The target is CDP-diacylglycerol--glycerol-3-phosphate 3-phosphatidyltransferase from Pseudomonadota.

Target sequence: MGDPKSMSDDQFLAAFLDSSMPPAGFDHLGHMRAAWLLLQRRPFEDAVAETCNAIARLATRLGVPEKYNRTLSEALVRLMAHGGASNRALSWPDFLAANADLVGDARRVLVRHYSDETLYSEAARECFTAPDRQPLPL

Starting nanobody, numbered sequentially along the chain: QLQLVESGGGLVQAGGSMRLSCAASGSVSNKNMGWHRQAPGKQRELVAAIVGDVTAYDDSVKGRFTISRDNTKNTVYLQMNSLKVEDTAVYYCARGGNMLIGLEDYWGQGTQVTVSS

Predicted starting complex, target first:
Amino acid sequence: MGDPKSMSDDQFLAAFLDSSMPPAGFDHLGHMRAAWLLLQRRPFEDAVAETCNAIARLATRLGVPEKYNRTLSEALVRLMAHGGASNRALSWPDFLAANADLVGDARRVLVRHYSDETLYSEAARECFTAPDRQPLPL
Amino acid sequence: QLQLVESGGGLVQAGGSMRLSCAASGSVSNKNMGWHRQAPGKQRELVAAIVGDVTAYDDSVKGRFTISRDNTKNTVYLQMNSLKVEDTAVYYCARGGNMLIGLEDYWGQGTQVTVSS
């Protein structure tokens, strides 16, 4: 009953936004699903902010607020939008299939845009920081 | 500290099949698990990933390779069919990071797969 994989889209998003998501839903795919739902339903900049703020709240709820990295989270949401997450014609399974690199190799995607020094700096962890390599597509 | 140990590699003729195994020292359930490969002189690339019930594949292996997981054995598998010479590489098992905990990855030491023509 509390299995995040069995939640409807509305149930999943509500649990994500109110920080009631069980720990099993705090994996990479769960964060991608939440970002995807918000990108489908909100104006772009609002979807970015809502996703990142909810991840920060979840990190605090789990007792690991220091693990939150704003630049990492925001860059991934922007890359998902570039990969078609805002396209309402693209189903969740089709979006995942078209973006295997974000699913399985997100670090390699991010290093095209950020050095490790920049991405993991204290400044980047606290506030969205512009990439020091290639610009983000959005 | 999570440890990942790959096995099952070796020499195989083109058109053949092989199954790789990745034994993890901890739970693989609901983790972003994957197989990557590095061919001589090339950068390492994603082959396949599994997160929960979702799988994702590089286009070059789609329809030929299957990733799967046995949560009771903490083991991830890569079934490789219709192997081609260009599949020759060192294959690495990995646990990928996520947005909450950064992108810290854990990697195995790799297993060589050689496909002869």

Every structure and outcome described here is computed, and none is measured.

The first design combines Val54Gly in CDR2 with Gly102Pro in CDR3. The binder's Val54 rests against target Leu29 and Leu96, while its Gly102 grazes target Leu72. The pair underperforms the starting nanobody in silico, and no binding arrangement is reliably predicted. Either the lost hydrophobic side chain or a stiffened CDR3 could be responsible. The starting sequence remains the working design.

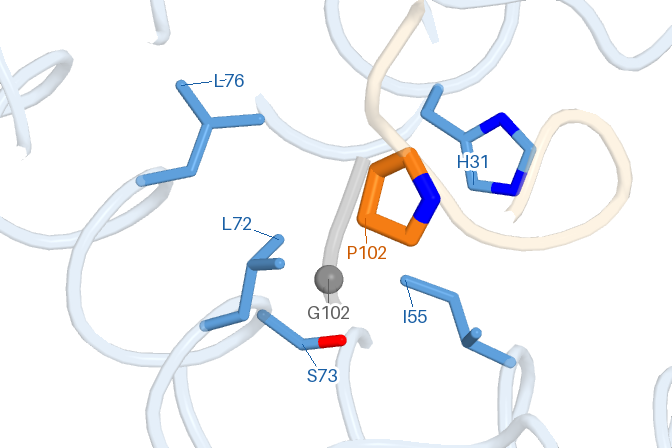
Gly102Pro near target His31, Leu72 and Leu76, with the old binder laid onto the new pose, the old residue gray, the new one orange and target residues blue. The close-ups each come from a single predicted structure, whose polar contacts are dashed; a bond that most other predictions lack is treated as absent in the text.

Asn32Leu replaces a CDR1 residue that hydrogen-bonds to the backbone of target Val103. Computed binding goes down. The binder's placement becomes uncertain, probably because a leucine side chain cannot supply that bond.

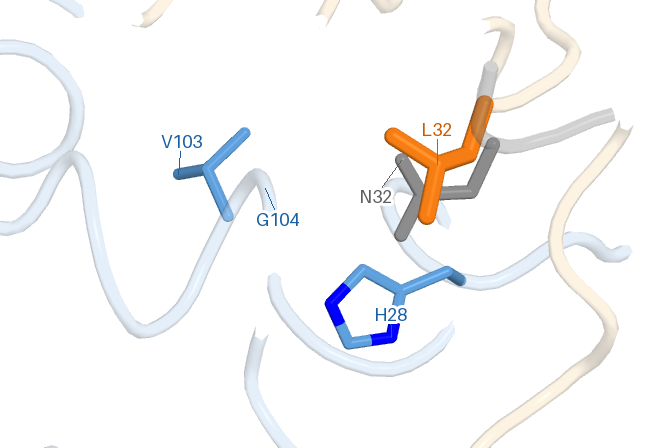
Asn32Leu with target His28, Val103 and Gly104.

Ala56Glu alters a CDR2 residue whose methyl group meets target Ala100. The modelled interface deteriorates, leaving no dependable contacts to examine. A long, charged side chain plausibly fits poorly against this nonpolar spot.

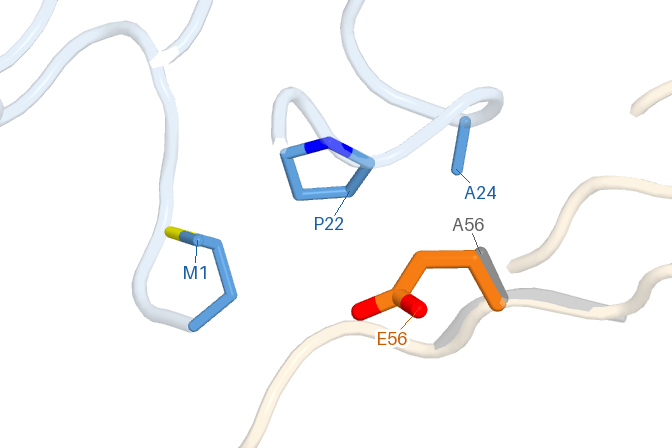
Ala56Glu with target Met1, Pro22 and Ala24, the old binder overlaid on the new pose.

The neighbouring edit Tyr57Gln removes a ring that only brushes target Ala100. This design underperforms in silico and has no well-defined docking. So slight a contact does not explain the result.

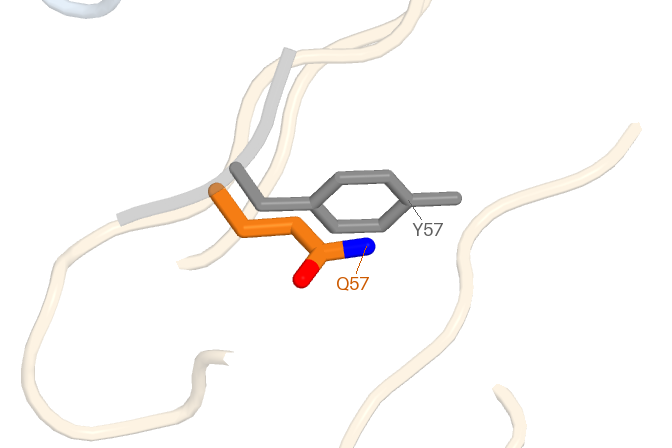
Tyr57Gln, with no target residue near enough to draw.

In CDR3, Met99Leu changes a side chain lodged among target His31, Met32, Ile55, Leu72, Ser73 and Leu76. Computed binding stays about level, and the edit is not kept. The new leucine lies against target Leu72, Ala106 and Arg107, while binder Leu100 leaves target Ala59 and takes up target Leu72, Ser73 and Leu76. Binder Asn98 loses its packing with target Asp27 and His28. The loop seems to compensate by letting one hydrophobic residue partly stand in for another.

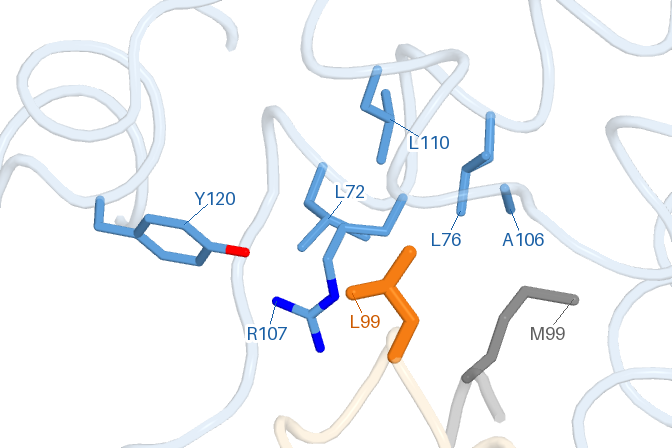
Met99Leu with target Leu72, Ala106 and Arg107, the old binder overlaid on the new pose.

Asn30Asp and Asn32Met come together in CDR1, where Asn30 lightly touches target Lys5 and Asp27, and Asn32 bonds to the backbone of target Val103. The modelled interface deteriorates, and the complex is no longer predicted with confidence. Loss of the Asn32 bond would agree with Asn32Leu, although the two edits are not separated here.

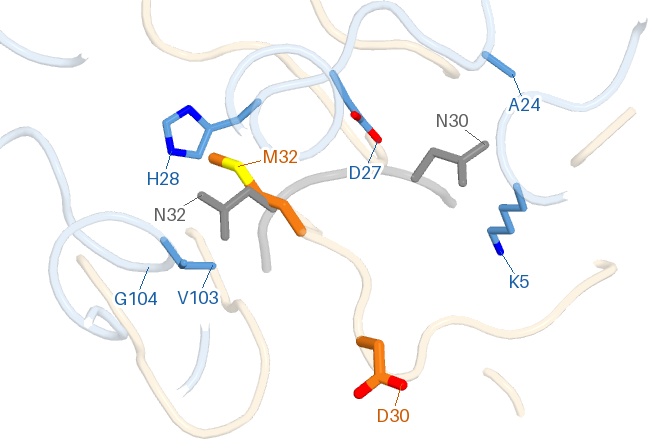
Asn30Asp and Asn32Met with target Lys5, Asp27, His28 and Val103.

Asn98Pro changes the CDR3 residue lying against target Asp27 and His28. Computed binding goes down, with no trustworthy placement of the binder. Proline removes a polar side chain and restricts the backbone, and either may matter.

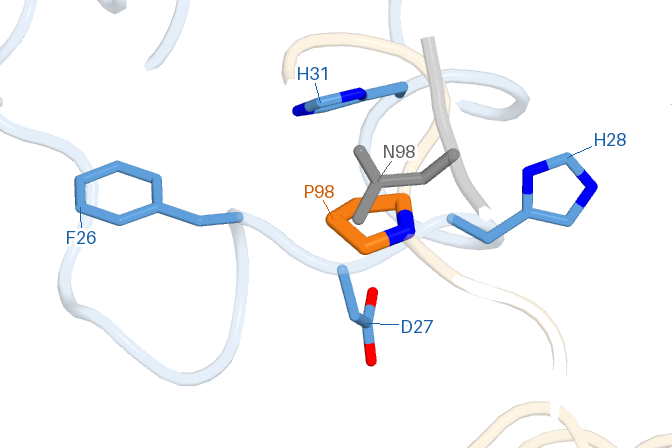
Asn98Pro with target Phe26, Asp27, His28 and His31.

Asn30Ile puts a branched hydrocarbon where the binder's asparagine skims target Lys5 and Asp27. It underperforms in silico, and its contacts cannot be assigned reliably. These charged neighbours probably favor a polar partner.

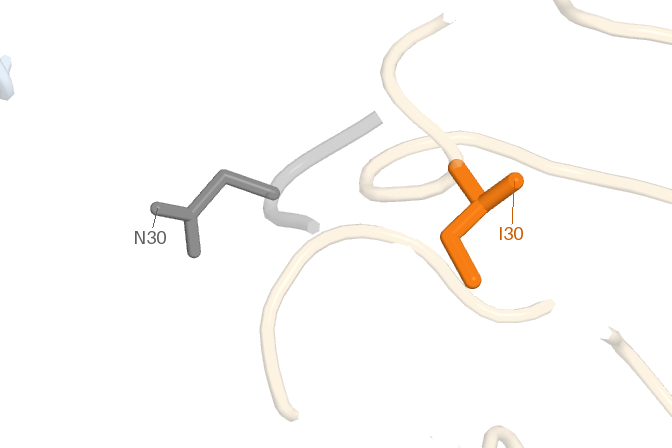
Asn30Ile, with the old binder overlaid on the new pose and no target residue near enough to draw.

Another design pairs Asn30Asp with Gly52His in CDR2. Both original residues make glancing contact with target Lys5, and Asn30 also with target Asp27. The modelled interface is about as good as before, so the working design stands. Asp30 keeps the same faint contacts, while His52 meets target Lys5 and Leu29 and hydrogen-bonds to target Asp27. Shifts elsewhere may offset this gain: binder Met99 trades target His31 and Leu76 for Ala106, binder Asn98 loses target His28, and binder Arg44 approaches the like-charged target Arg108.

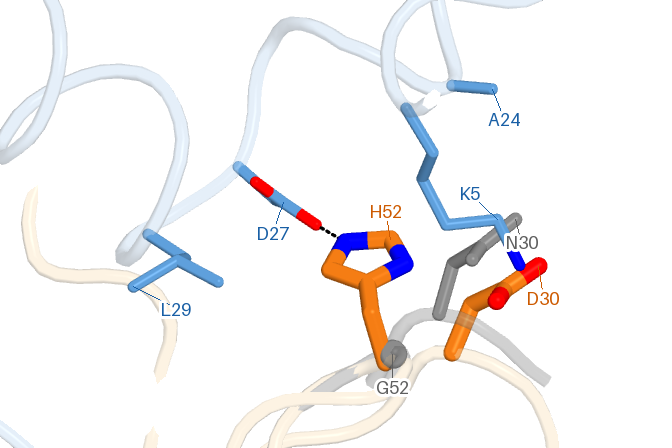
Gly52His and Asn30Asp with target Lys5, Asp27 and Leu29.

Asn98Leu exchanges the amide beside target Asp27 and His28 for a nonpolar group of similar size. Computed binding goes down, and the docking is uncertain. Taken with the proline variant, this suggests that the polar side chain itself matters.

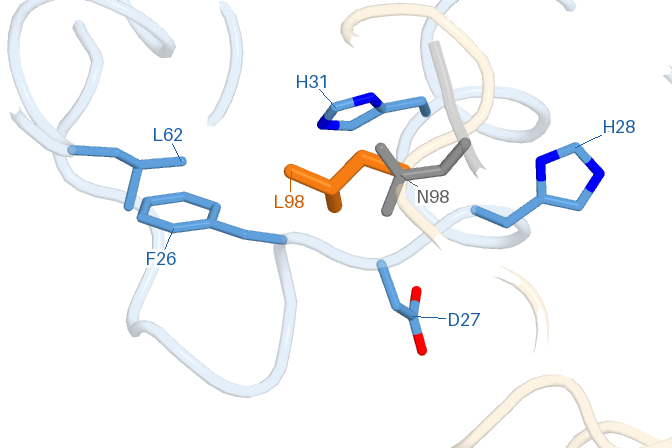
Asn98Leu with target Phe26, Asp27, His28 and His31.

Val54Ile adds one carbon to the side chain touching target Leu29 and Leu96. The design underperforms in silico and yields no convincing complex. Room may be limited here, though no reliable contacts are available to confirm it.

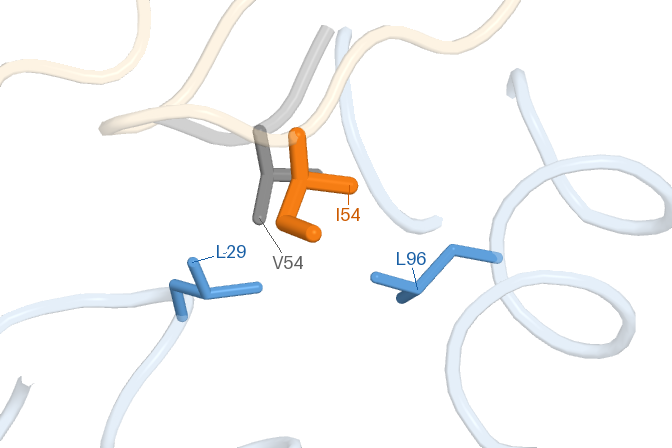
Val54Ile with target Leu29 and Leu96.

Ala49Tyr and Leu100Ile are made together. Binder Ala49, in CDR2, just reaches target Val103 and Gly104, and binder Leu100 sits against target His31 and Ala59. The modelled interface deteriorates, and its geometry becomes doubtful. The bulk of tyrosine or the branching of isoleucine near the backbone could each be at fault.

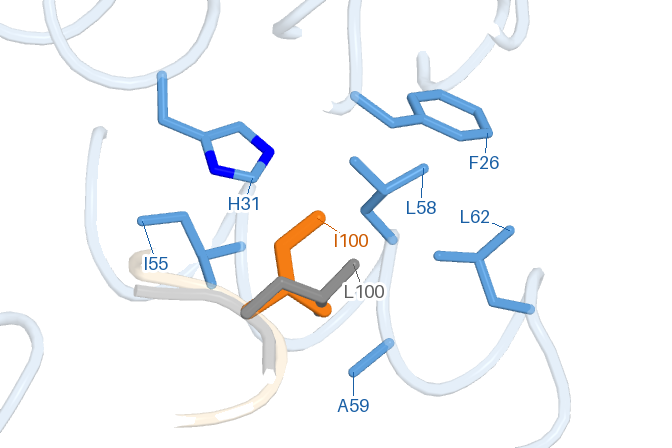
Leu100Ile with target His31, Ile55 and Ala59.

Met99Ala with Leu100Phe redistributes bulk within CDR3. The methionine occupies the pocket lined by target His31, Met32, Ile55, Leu72, Ser73 and Leu76, and the leucine touches target His31 and Ala59. Computed binding goes up sharply, and this becomes the working design. Phe100 now contacts target His28, His31, Met32, Ile55 and Leu76. The backbone of binder Ala99 hydrogen-bonds to target His28, and binder Asn98 gains a bond to target His31, although some packing with target Asp27, Leu29 and Arg107 is lost. The ring apparently takes over space the methionine vacates, but this design alone cannot divide the credit.

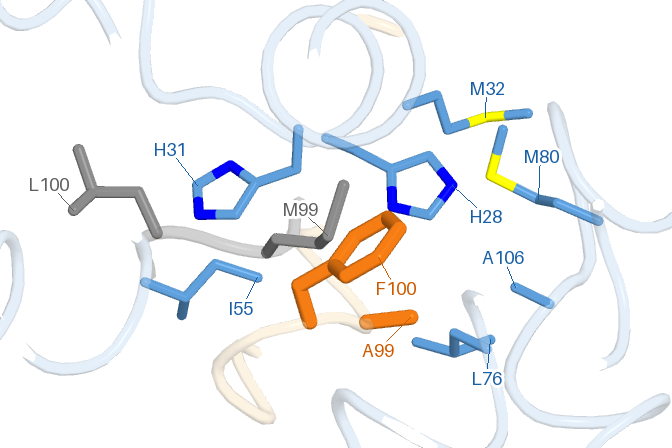
Met99Ala and Leu100Phe with target His28, His31, Met32, Ile55 and Leu76, the old binder overlaid on the new pose.

Glu104Tyr changes a CDR3 residue with no consistent target contact. It underperforms the new working design in silico. The tyrosine finds no lasting partner either, and binder Asn98 regains contact with target Asp27, so the contacts leave the decline unexplained.

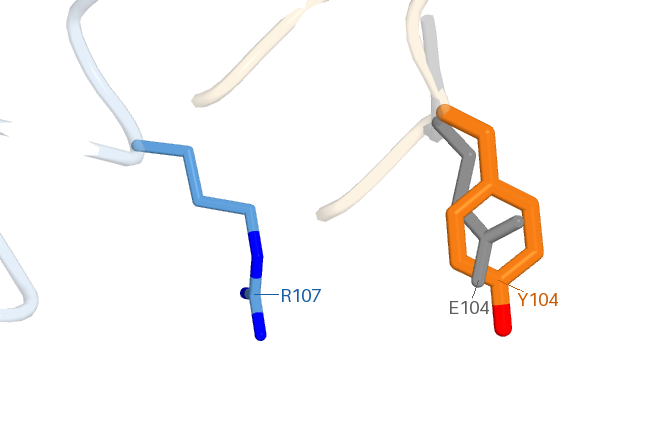
Glu104Tyr with target Arg107.

Leu103His replaces a CDR3 leucine that, in the working design, has no persistent partner on the target. The modelled interface improves, and the edit is carried forward. His103 hydrogen-bonds to target Lys67, and binder Val54 again meets target Leu29. The likely benefit is a polar interaction that leucine cannot offer.

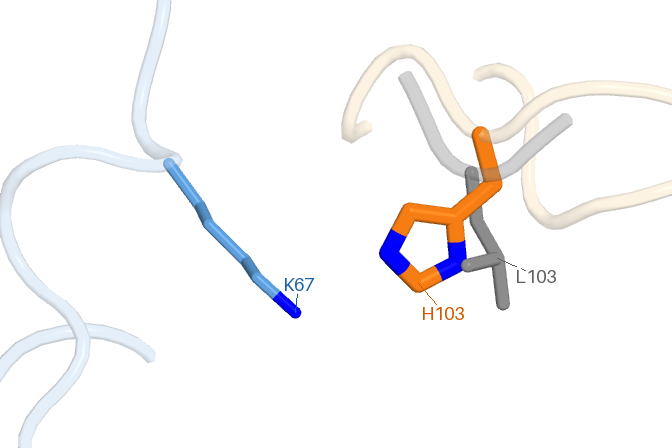
Leu103His with target Lys67.

Asn98Leu returns in this altered loop, where the asparagine lies against target His28 and His31 and hydrogen-bonds to both target His31 and the backbone of target Phe26. Computed binding goes down steeply. Leucine touches target Asp27 and His31 but makes neither bond, and binder Ala99 loses its bond to target His28. New contacts from binder Ile101 to target His31 and Lys67 seem a poor substitute for that polar network.

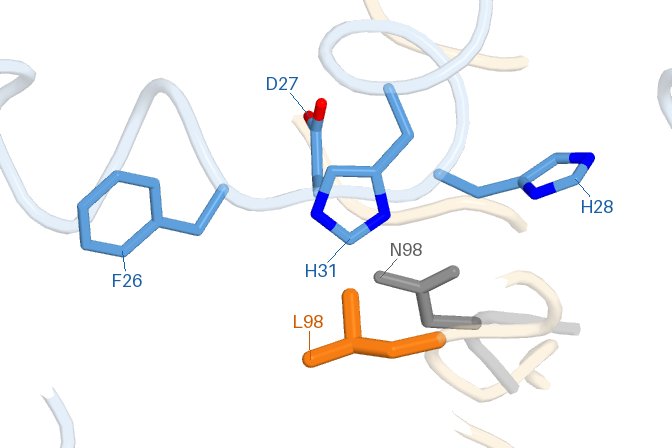
Asn98Leu beside target Phe26, Asp27, His28 and His31.

Phe100Leu restores the original residue in place of the ring held among target His28, His31, Met32 and Leu76. The modelled interface deteriorates markedly. Leucine reaches target His31, Ile55, Ser73 and Leu76, with a backbone hydrogen bond to that serine. Binder Ile101 moves against target Phe26, His31 and Lys67, while binder Asn98 loses its bond to target Phe26. This single edit shows that the ring matters alongside Ala99, probably by both filling the pocket and positioning the loop.

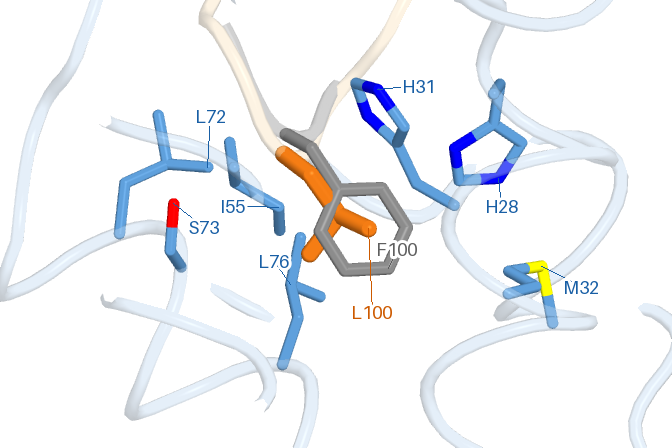
Phe100Leu with target His28, His31, Met32, Ser73 and Leu76.

Ala56Val enlarges the CDR2 alanine, which now touches target Ala100 and Val103. It outperforms the working design in silico by a wide margin and is kept. Valine retains both contacts and adds target Leu96. Given the earlier result with glutamate, this patch appears to reward a modest increase in nonpolar bulk.

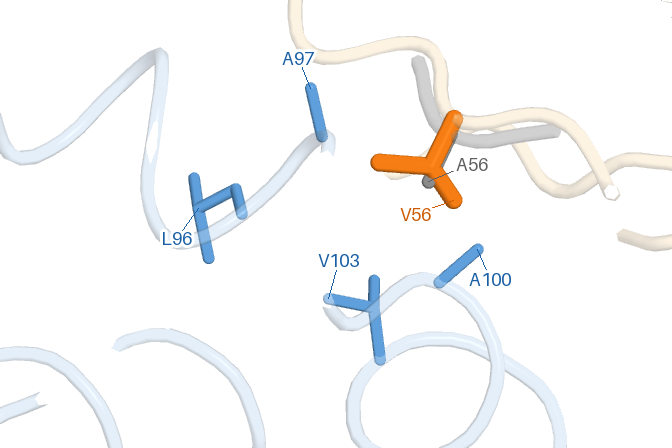
Ala56Val with target Leu96, Ala97, Ala100 and Val103.

The best design overall carries Ala56Val, Met99Ala, Leu100Phe and Leu103His. It far outperforms the starting nanobody in silico, and its interface is predicted with confidence.

Final sequence: QLQLVESGGGLVQAGGSMRLSCAASGSVSNKNMGWHRQAPGKQRELVAAIVGDVTVYDDSVKGRFTISRDNTKNTVYLQMNSLKVEDTAVYYCARGGNAFIGHEDYWGQGTQVTVSS

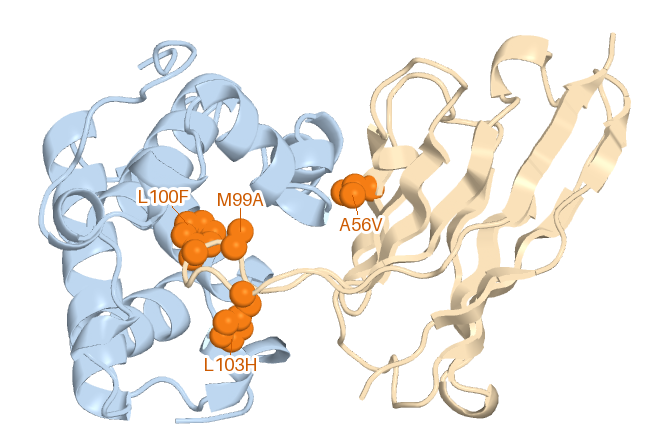
The whole final complex, with the target pale blue, the binder pale orange and side chains that differ from the start as orange spheres.

The predictions favor a binder whose CDR3 places an aromatic ring, Phe100, among target His28, His31, Met32, Ile55 and Leu76, with hydrogen bonds close by. Those come from binder Asn98, to target Phe26 and His31, and from the backbone of a small binder Ala99, to target His28. Histidine is preferred to leucine at binder position 103, although its bond to target Lys67 is not among the final model's contacts.

In CDR2, the predictions favor compact hydrophobic side chains: valines at positions 51, 54 and 56 together cover target Leu29, Leu96, Ala100 and Val103. CDR1 is best kept polar, with Asn30 bonding to target Lys5 and Asn32 to the backbone of target Val103. Framework His36 and Leu46 add packing around target Asp105, though neither is varied here. On the binder, the models argue against nonpolar replacements for asparagines 30, 32 and 98, glutamate at 56, isoleucine at 54 and leucine at 100 beside Ala99. They also favor keeping Tyr57 and Glu104, even though these make little or no contact with the target.